# Antibody Fv variants against a DUF1963 domain-containing protein

The target is a DUF1963 domain-containing protein from Novosphingobium chloroacetimidivorans.

Target sequence: MAIDWQKLPERGSALPFNGDQVLLAVPNRLASGRTDPDFPYELHLARWDDDEGMWATNETDDETDGILWLAAAAPTFWAEIDLPY

Starting heavy (HC) and light (LC) variable domains, each numbered sequentially: VH: EVQLVESGGVVVQPGGSLRLSCAASGFTFSDYRMSWVRQAPGKGLEWVSLISLKGSNTYYADSVKGRFTISRDNSKNSLYLQMSSLRAEDTALYYCASISEEYGGYAPFALDVWGKGTTVTVSS VL: DIQMTQSPSSLSASVGDRVTITCQASQVISNKLNWYQQKPGKAPKLLIYDAFRLHTGVPSRFSGSGSGTDFTFTISSLQPEDIATYYCQQFNHSSGTFGPGTKVDIK

All structures and outcomes here are computed, not measured, with each effect judged by a structure prediction model's interface score.

## The CDR-H2 and CDR-H3 loops

The first variant is HC S56V + HC Y106I. Ser56 hydrogen-bonds through its backbone to target Asp51, while Tyr106 only grazes target Trp69 and Ala71. Predicted binding is essentially unchanged, and the starting design stays. Val56 keeps the bond and packs against Asp51, and Ile106 meets target Leu68 and Leu70, but HC Ala107 leaves target Met54. These gains and losses may offset each other.

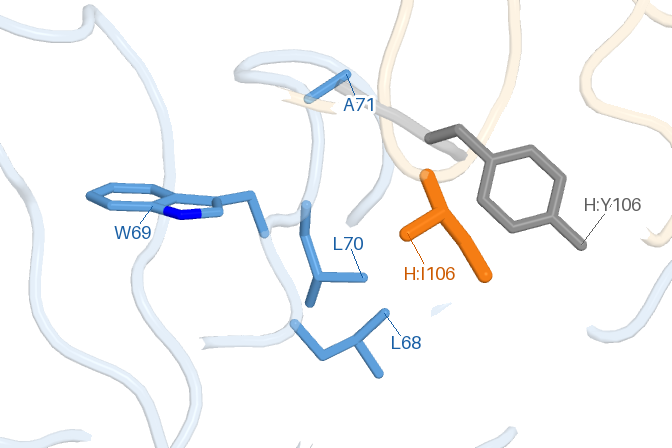
HC Y106I beside target Leu68, Trp69, Leu70 and Ala71, with the old side chain gray, the new one orange and target residues blue. In every panel, a dashed line is a polar contact in that particular model; only those that persist from model to model count as bonds in the text.

HC L53T replaces a leucine that lies against target Asp51, Glu52 and Gly53 and shares a backbone hydrogen bond with Asp51. The variant is inferior by the score. Threonine retains that bond and adds hydrogen bonding to the backbone of target Asp50 and Asp51, but the packing disappears, as does the backbone bond from HC Asn57 to Asp51. Polar contacts seem a poor exchange for leucine's nonpolar cover.

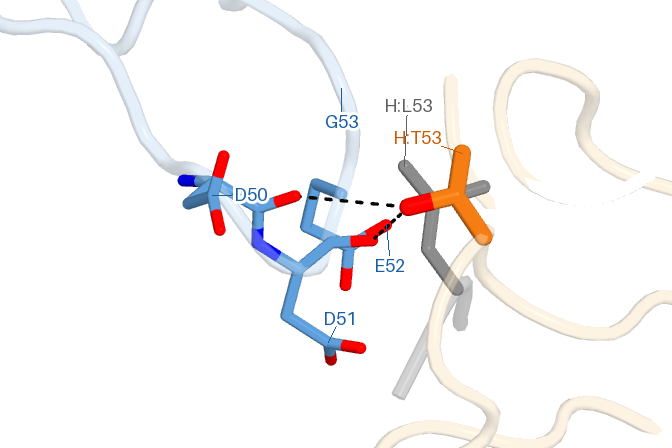
HC L53T with target Asp50, Asp51, Glu52 and Gly53.

HC G105K adds a side chain where glycine offers only a backbone hydrogen bond to target Ala71. By the model, this variant is more likely to bind, and it becomes the best design so far. Lysine preserves the bond, packs against target Val26 and Glu42, and forms a salt bridge with Glu42. HC Ala107 also gains a backbone bond to target Trp69. Lysine probably suits the site because its hydrocarbon stem can rest on the strand residues while its amine pairs with the acid.

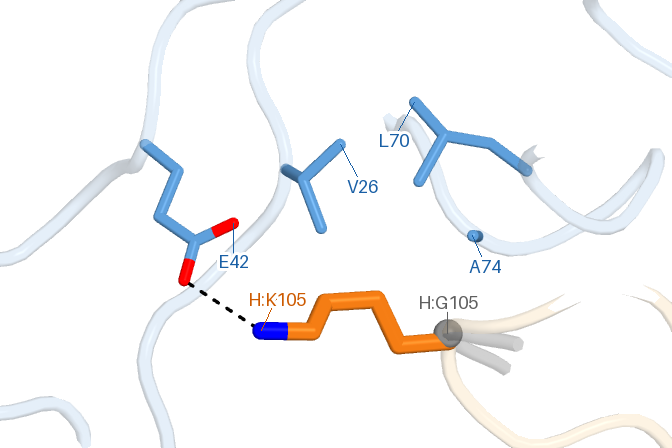
HC G105K with target Val26, Glu42, Leu70 and Ala74.

HC L53F puts an aromatic ring in place of the leucine covering target Asp51 to Gly53. Predicted binding is weaker. Phenylalanine keeps the backbone bond and the packing on Asp51 and Gly53, but loses Glu52. Threonine lost that contact too, so leucine's shape appears to matter beyond its hydrophobicity.

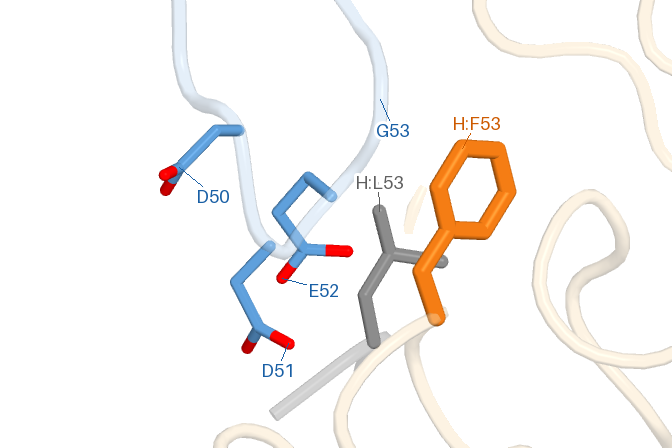
HC L53F with target Asp50, Asp51, Glu52 and Gly53.

In HC S56K + HC Y103E, the serine is one that now both bonds to and rests on target Asp51, and the tyrosine is only marginally in contact with target Ala71. The pair is superior by the score and is carried forward. Lys56 reproduces the serine's contacts, Glu103 just brushes target Arg29, and HC Lys105 slips off target Val26. Each new charge lies near an opposite one, which might help, but no salt bridge forms and neither substitution can be credited alone.

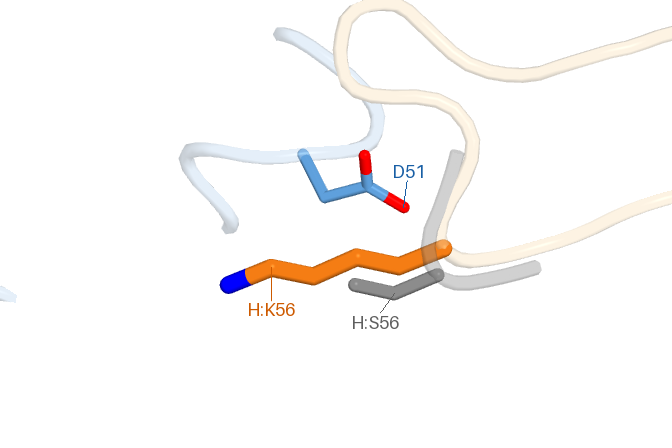
HC S56K beside target Asp51.

HC Y32N + LC G96S alters residues with no consistent contact with the target. Predicted binding is stronger, and both join the best design so far. Neither new residue engages the target steadily either. Elsewhere, HC Lys105 regains target Val26 and HC Asn57 releases target Glu52. An indirect effect on loop shape is possible, but the contacts do not explain the gain.

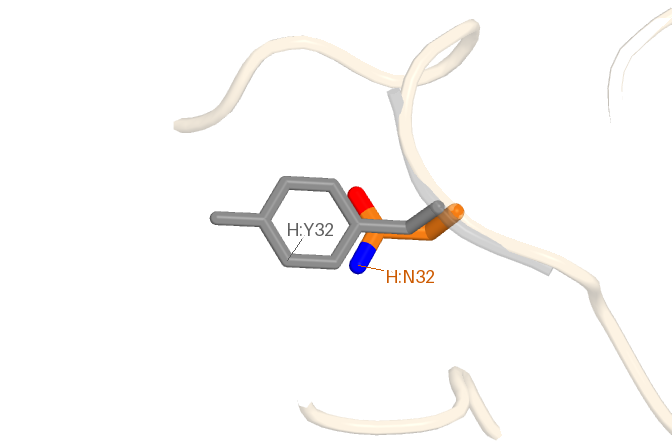
HC Y32N, with no target residue near enough to draw.

HC K105G removes the lysine that engages target Val26, Glu42 and Ala71. The model rates this reversion as less likely to bind. Glycine merely skims target Ala71 and Ala74, without the salt bridge, the packing or even the backbone bond. Together with the forward substitution, this supports a direct contribution from Lys105.

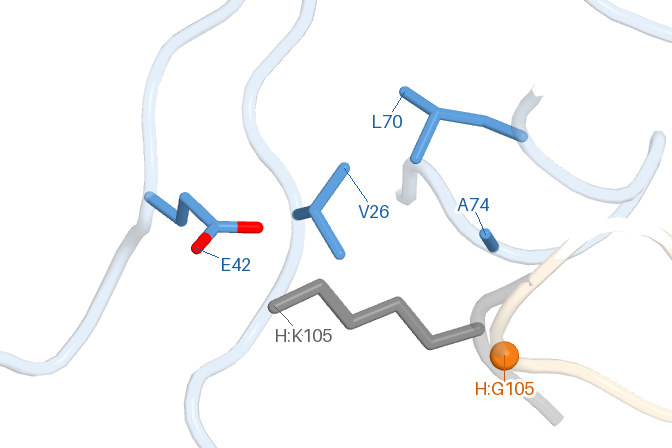
HC K105G with target Val26, Glu42, Leu70 and Ala74.

## CDR-H1 together with CDR-H3

HC R33L + HC Y106F replaces an arginine that forms a salt bridge with target Glu52 and lies on Met54, and a tyrosine now resting on target Leu68. Predicted binding is much weaker. Phe106 still packs on Leu68, whereas Leu33 hardly reaches Glu52 or Met54, and LC His93 stops packing against Glu52. LC Arg53 also comes close to the like charge of target Arg29. Losing Arg33 is the likeliest cause, although the pair does not isolate it.

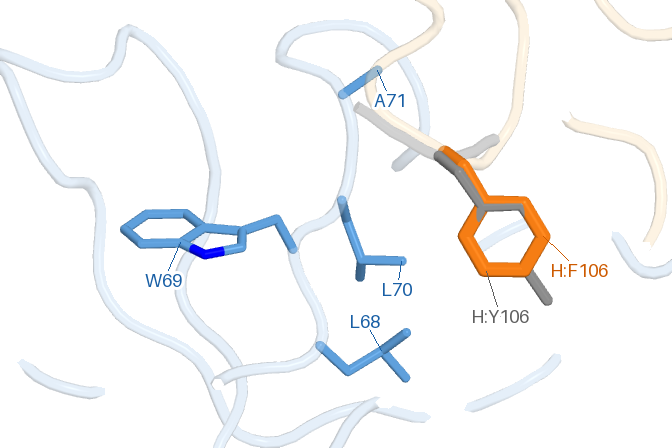
HC Y106F with target Leu68, Trp69, Leu70 and Ala71.

HC R33E + HC G104R reverses the charge facing target Glu52 and enlarges a glycine that lightly touches target Ala71 and Ala74. This variant is far inferior by the score. The model cannot place the antibody with confidence, so no new contacts can be assigned. Repulsion between Glu33 and Glu52 is plausible, as is crowding by Arg104.

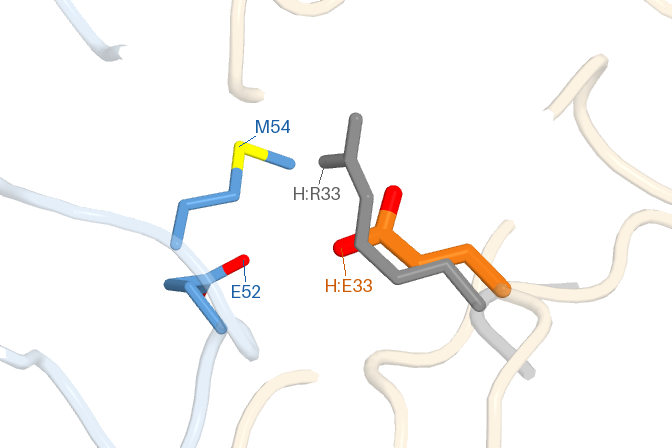
HC R33E with target Glu52 and Met54.

## CDR-L1 and the acidic loops

LC I29P changes an isoleucine at the fringe of the interface, in faint contact with target Glu63. Binding becomes less likely, by the model. Proline is equally peripheral, but LC His93 loses its hydrogen bond to target Trp69, while CDR-H2 picks up contacts with target Glu52 and Gly53. Proline's constrained backbone may disturb the neighboring light-chain loops.

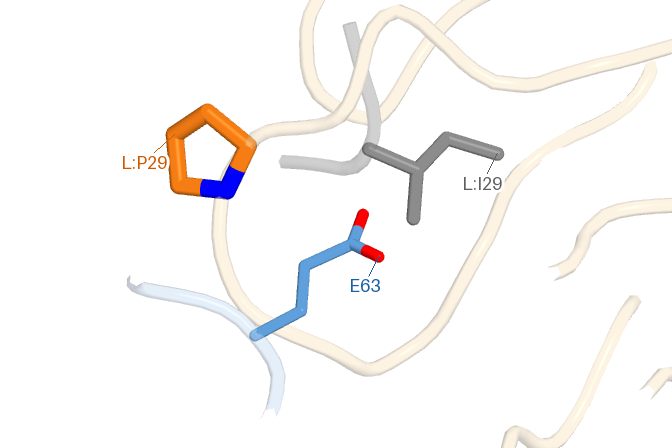
LC I29P near target Glu63.

LC V28H alters the adjacent valine, which also scarcely reaches target Glu63. Predicted binding is about the same, and the substitution is not kept. Histidine makes no firmer contact, suggesting that this side chain has little part in recognition.

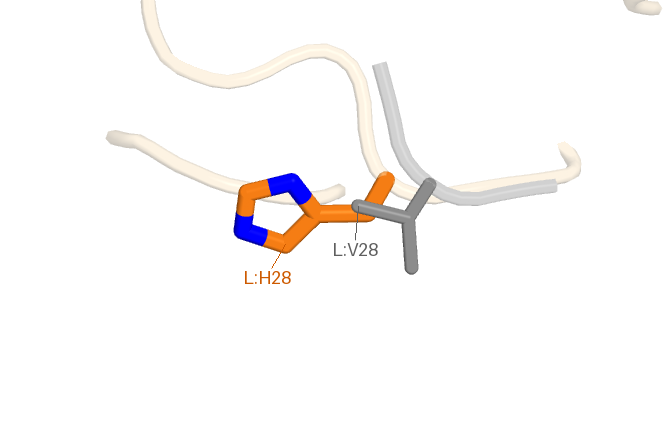
LC V28H, with no target residue near enough to draw.

HC Y59F + LC K32Y removes a hydroxyl that hydrogen-bonds to target Glu52 and a lysine that forms salt bridges with target Asp61 and Glu63. The variant is much less likely to bind, by the model. Phe59 has no lasting contact, and LC Tyr32 hydrogen-bonds to and packs on Asp61 but misses Glu63. The backbone bond from HC Asn57 to target Asp51 and the bond from LC His93 to target Trp69 also go. Both substitutions deprive acidic residues of partners, so either or both could be responsible.

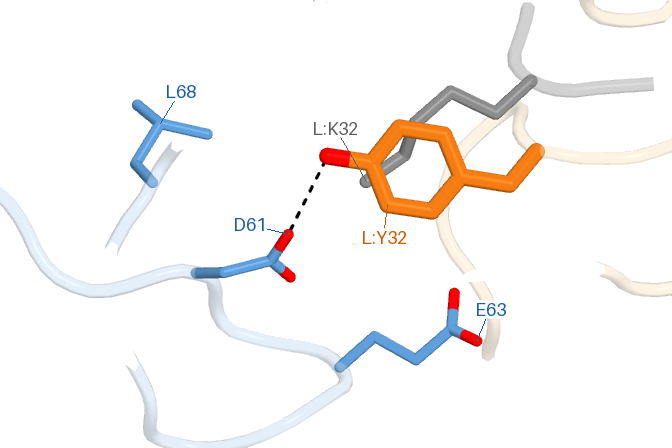
LC K32Y with target Asp61, Glu63 and Leu68.

## The CDR-H2 turn around target Asp51

HC G55H replaces a glycine whose backbone hydrogen-bonds to target Asp51. Predicted binding weakens. Histidine loses the bond and only grazes the aspartate. Glycine can adopt backbone angles that other residues disfavor, and the turn may depend on these to cradle Asp51.

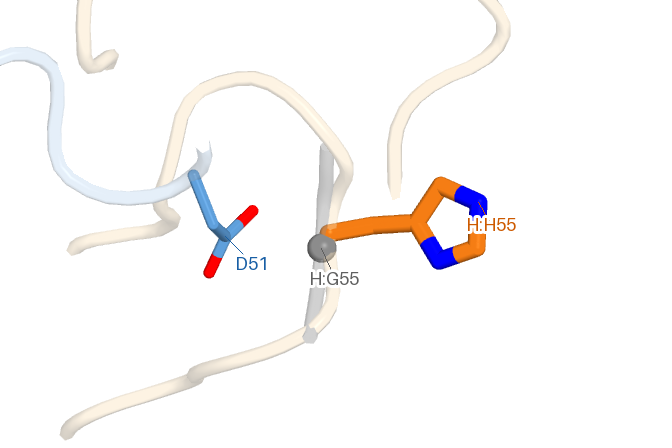
HC G55H beside target Asp51.

HC K56H exchanges the lysine that packs on target Asp51 and bonds to it through the backbone. The variant is equivalent by the score, so Lys56 stays. Histidine makes the same contacts, as serine and valine also can. The backbone seems to do most of the work here, with little need for a full positive charge.

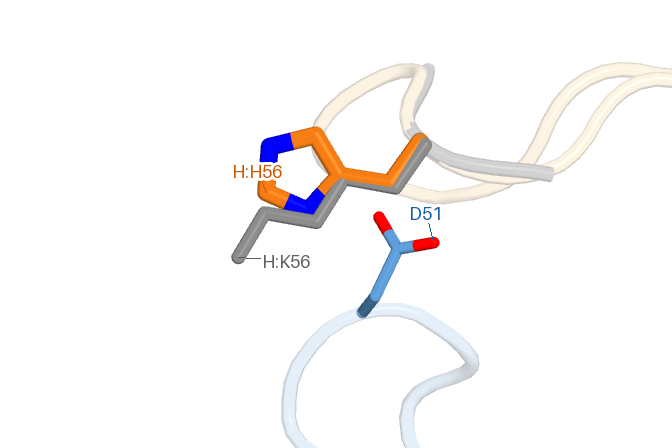
HC K56H beside target Asp51.

HC S52R substitutes a long, charged residue for a serine that hydrogen-bonds to target Asp51 and sits snugly against it. By the model, binding is far less likely. No reliable arrangement of the complex emerges. Although arginine complements the acid in charge, it is probably too large for the space inside the turn.

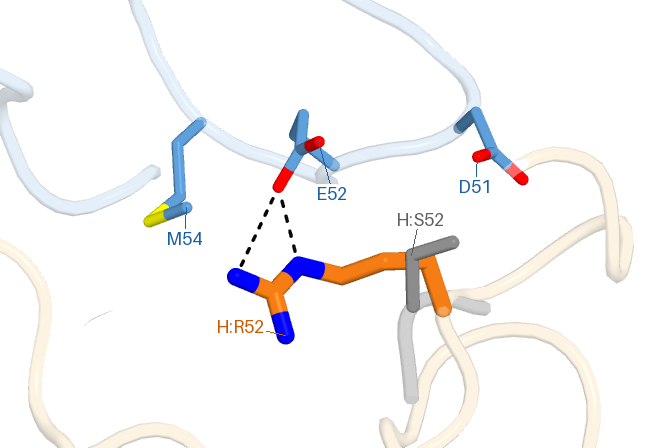
HC S52R with target Asp51, Glu52 and Met54.

HC S52V replaces the same serine, the hydrogen-bond partner of target Asp51, with a small nonpolar residue. Predicted binding is much weaker. Valine packs against target Asp51 and Glu52 but has no hydroxyl to donate, and HC Asn57 also loses its side-chain bond to Asp51. Taken with the arginine result, this suggests that the position needs to be both small and polar.

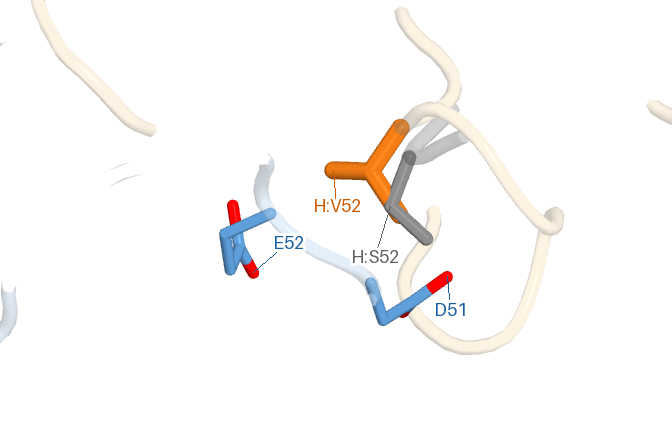
HC S52V with target Asp51 and Glu52.

## Around target Glu52 and Leu68

HC R33T shortens and neutralizes the arginine that pairs with target Glu52 and covers Met54. It is far inferior by the score. Threonine barely reaches Glu52 and leaves Met54, and added CDR-H2 contacts with target Glu52 and Gly53 do not compensate. This single substitution implicates Arg33 directly, probably for both its charge and its reach, and agrees with the paired variants at this position.

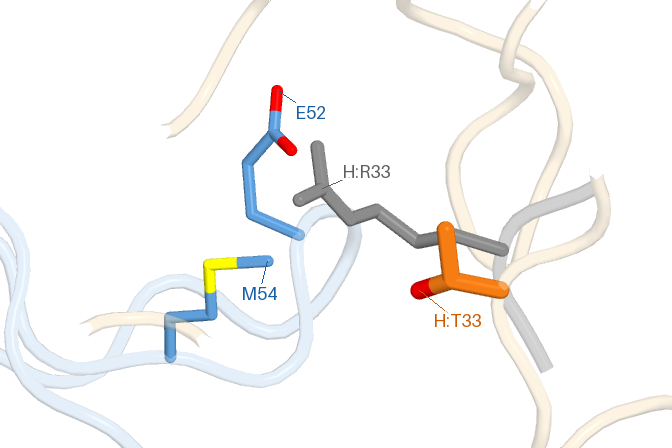
HC R33T with target Glu52 and Met54.

HC Y106R + LC I29M changes the tyrosine on target Leu68 and the isoleucine at the edge of target Glu63. The model finds this variant much less likely to bind. Arg106 forms a salt bridge with target Glu42 and packs on Leu68 and Leu70, while Met29 remains peripheral. However, HC Arg33 loses its salt bridge to target Glu52, and LC Lys32 loses those to target Asp61 and Glu63. One substitution or both may shift the antibody, giving up established charge pairs for a local gain.

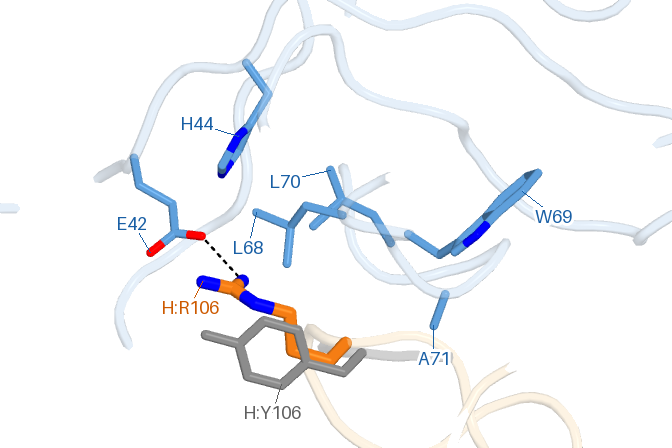
HC Y106R with target Glu42, His44, Leu68, Trp69, Leu70 and Ala71.

## The assembled interface

The best design overall carries HC Y32N + HC S56K + HC Y103E + HC G105K + LC G96S. Its predicted binding is much stronger than that of the starting design, though confidence in the modelled interface is only moderate.

Final sequences: VH: EVQLVESGGVVVQPGGSLRLSCAASGFTFSDNRMSWVRQAPGKGLEWVSLISLKGKNTYYADSVKGRFTISRDNSKNSLYLQMSSLRAEDTALYYCASISEEEGKYAPFALDVWGKGTTVTVSS VL: DIQMTQSPSSLSASVGDRVTITCQASQVISNKLNWYQQKPGKAPKLLIYDAFRLHTGVPSRFSGSGSGTDFTFTISSLQPEDIATYYCQQFNHSSSTFGPGTKVDIK

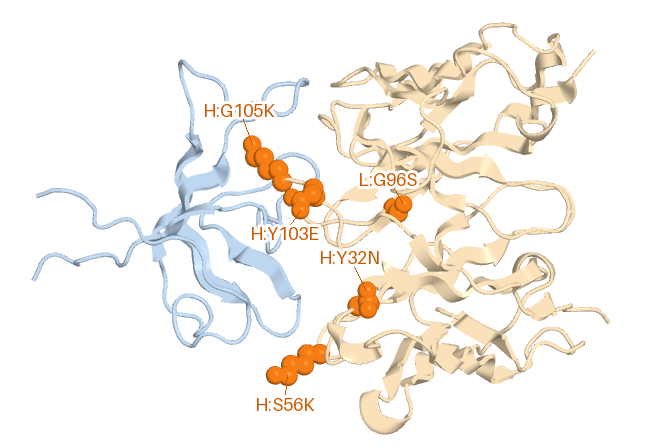
The final complex, with the target pale blue, the binder pale orange and side chains that differ from the start as orange spheres.

The predictions favor a binder that meets this target's acidic residues with well-placed positive charges and hydrogen-bond donors. HC Arg33 pairs with target Glu52, and HC Lys105 with target Glu42, both also lying along nonpolar surface. Target Asp51 is best held by a compact CDR-H2 turn, with a small hydroxyl side chain at HC 52, leucine at HC 53 and glycine at HC 55. HC 56 and LC 28 appear tolerant.

HC Tyr59 at target Glu52 and LC Lys32 at target Asp61 and Glu63 are worth retaining, although they were changed only together. Other modelled contacts, never substituted, include HC Lys54 with target Asp50, HC Glu101 with target Arg11, and LC His93 with target Glu52, Met54 and Trp69.

The predictions argue against shorter or acidic residues at HC 33, bulky or nonpolar ones at HC 52, proline at LC 29, and any new charge pair that comes at the cost of the existing salt bridges.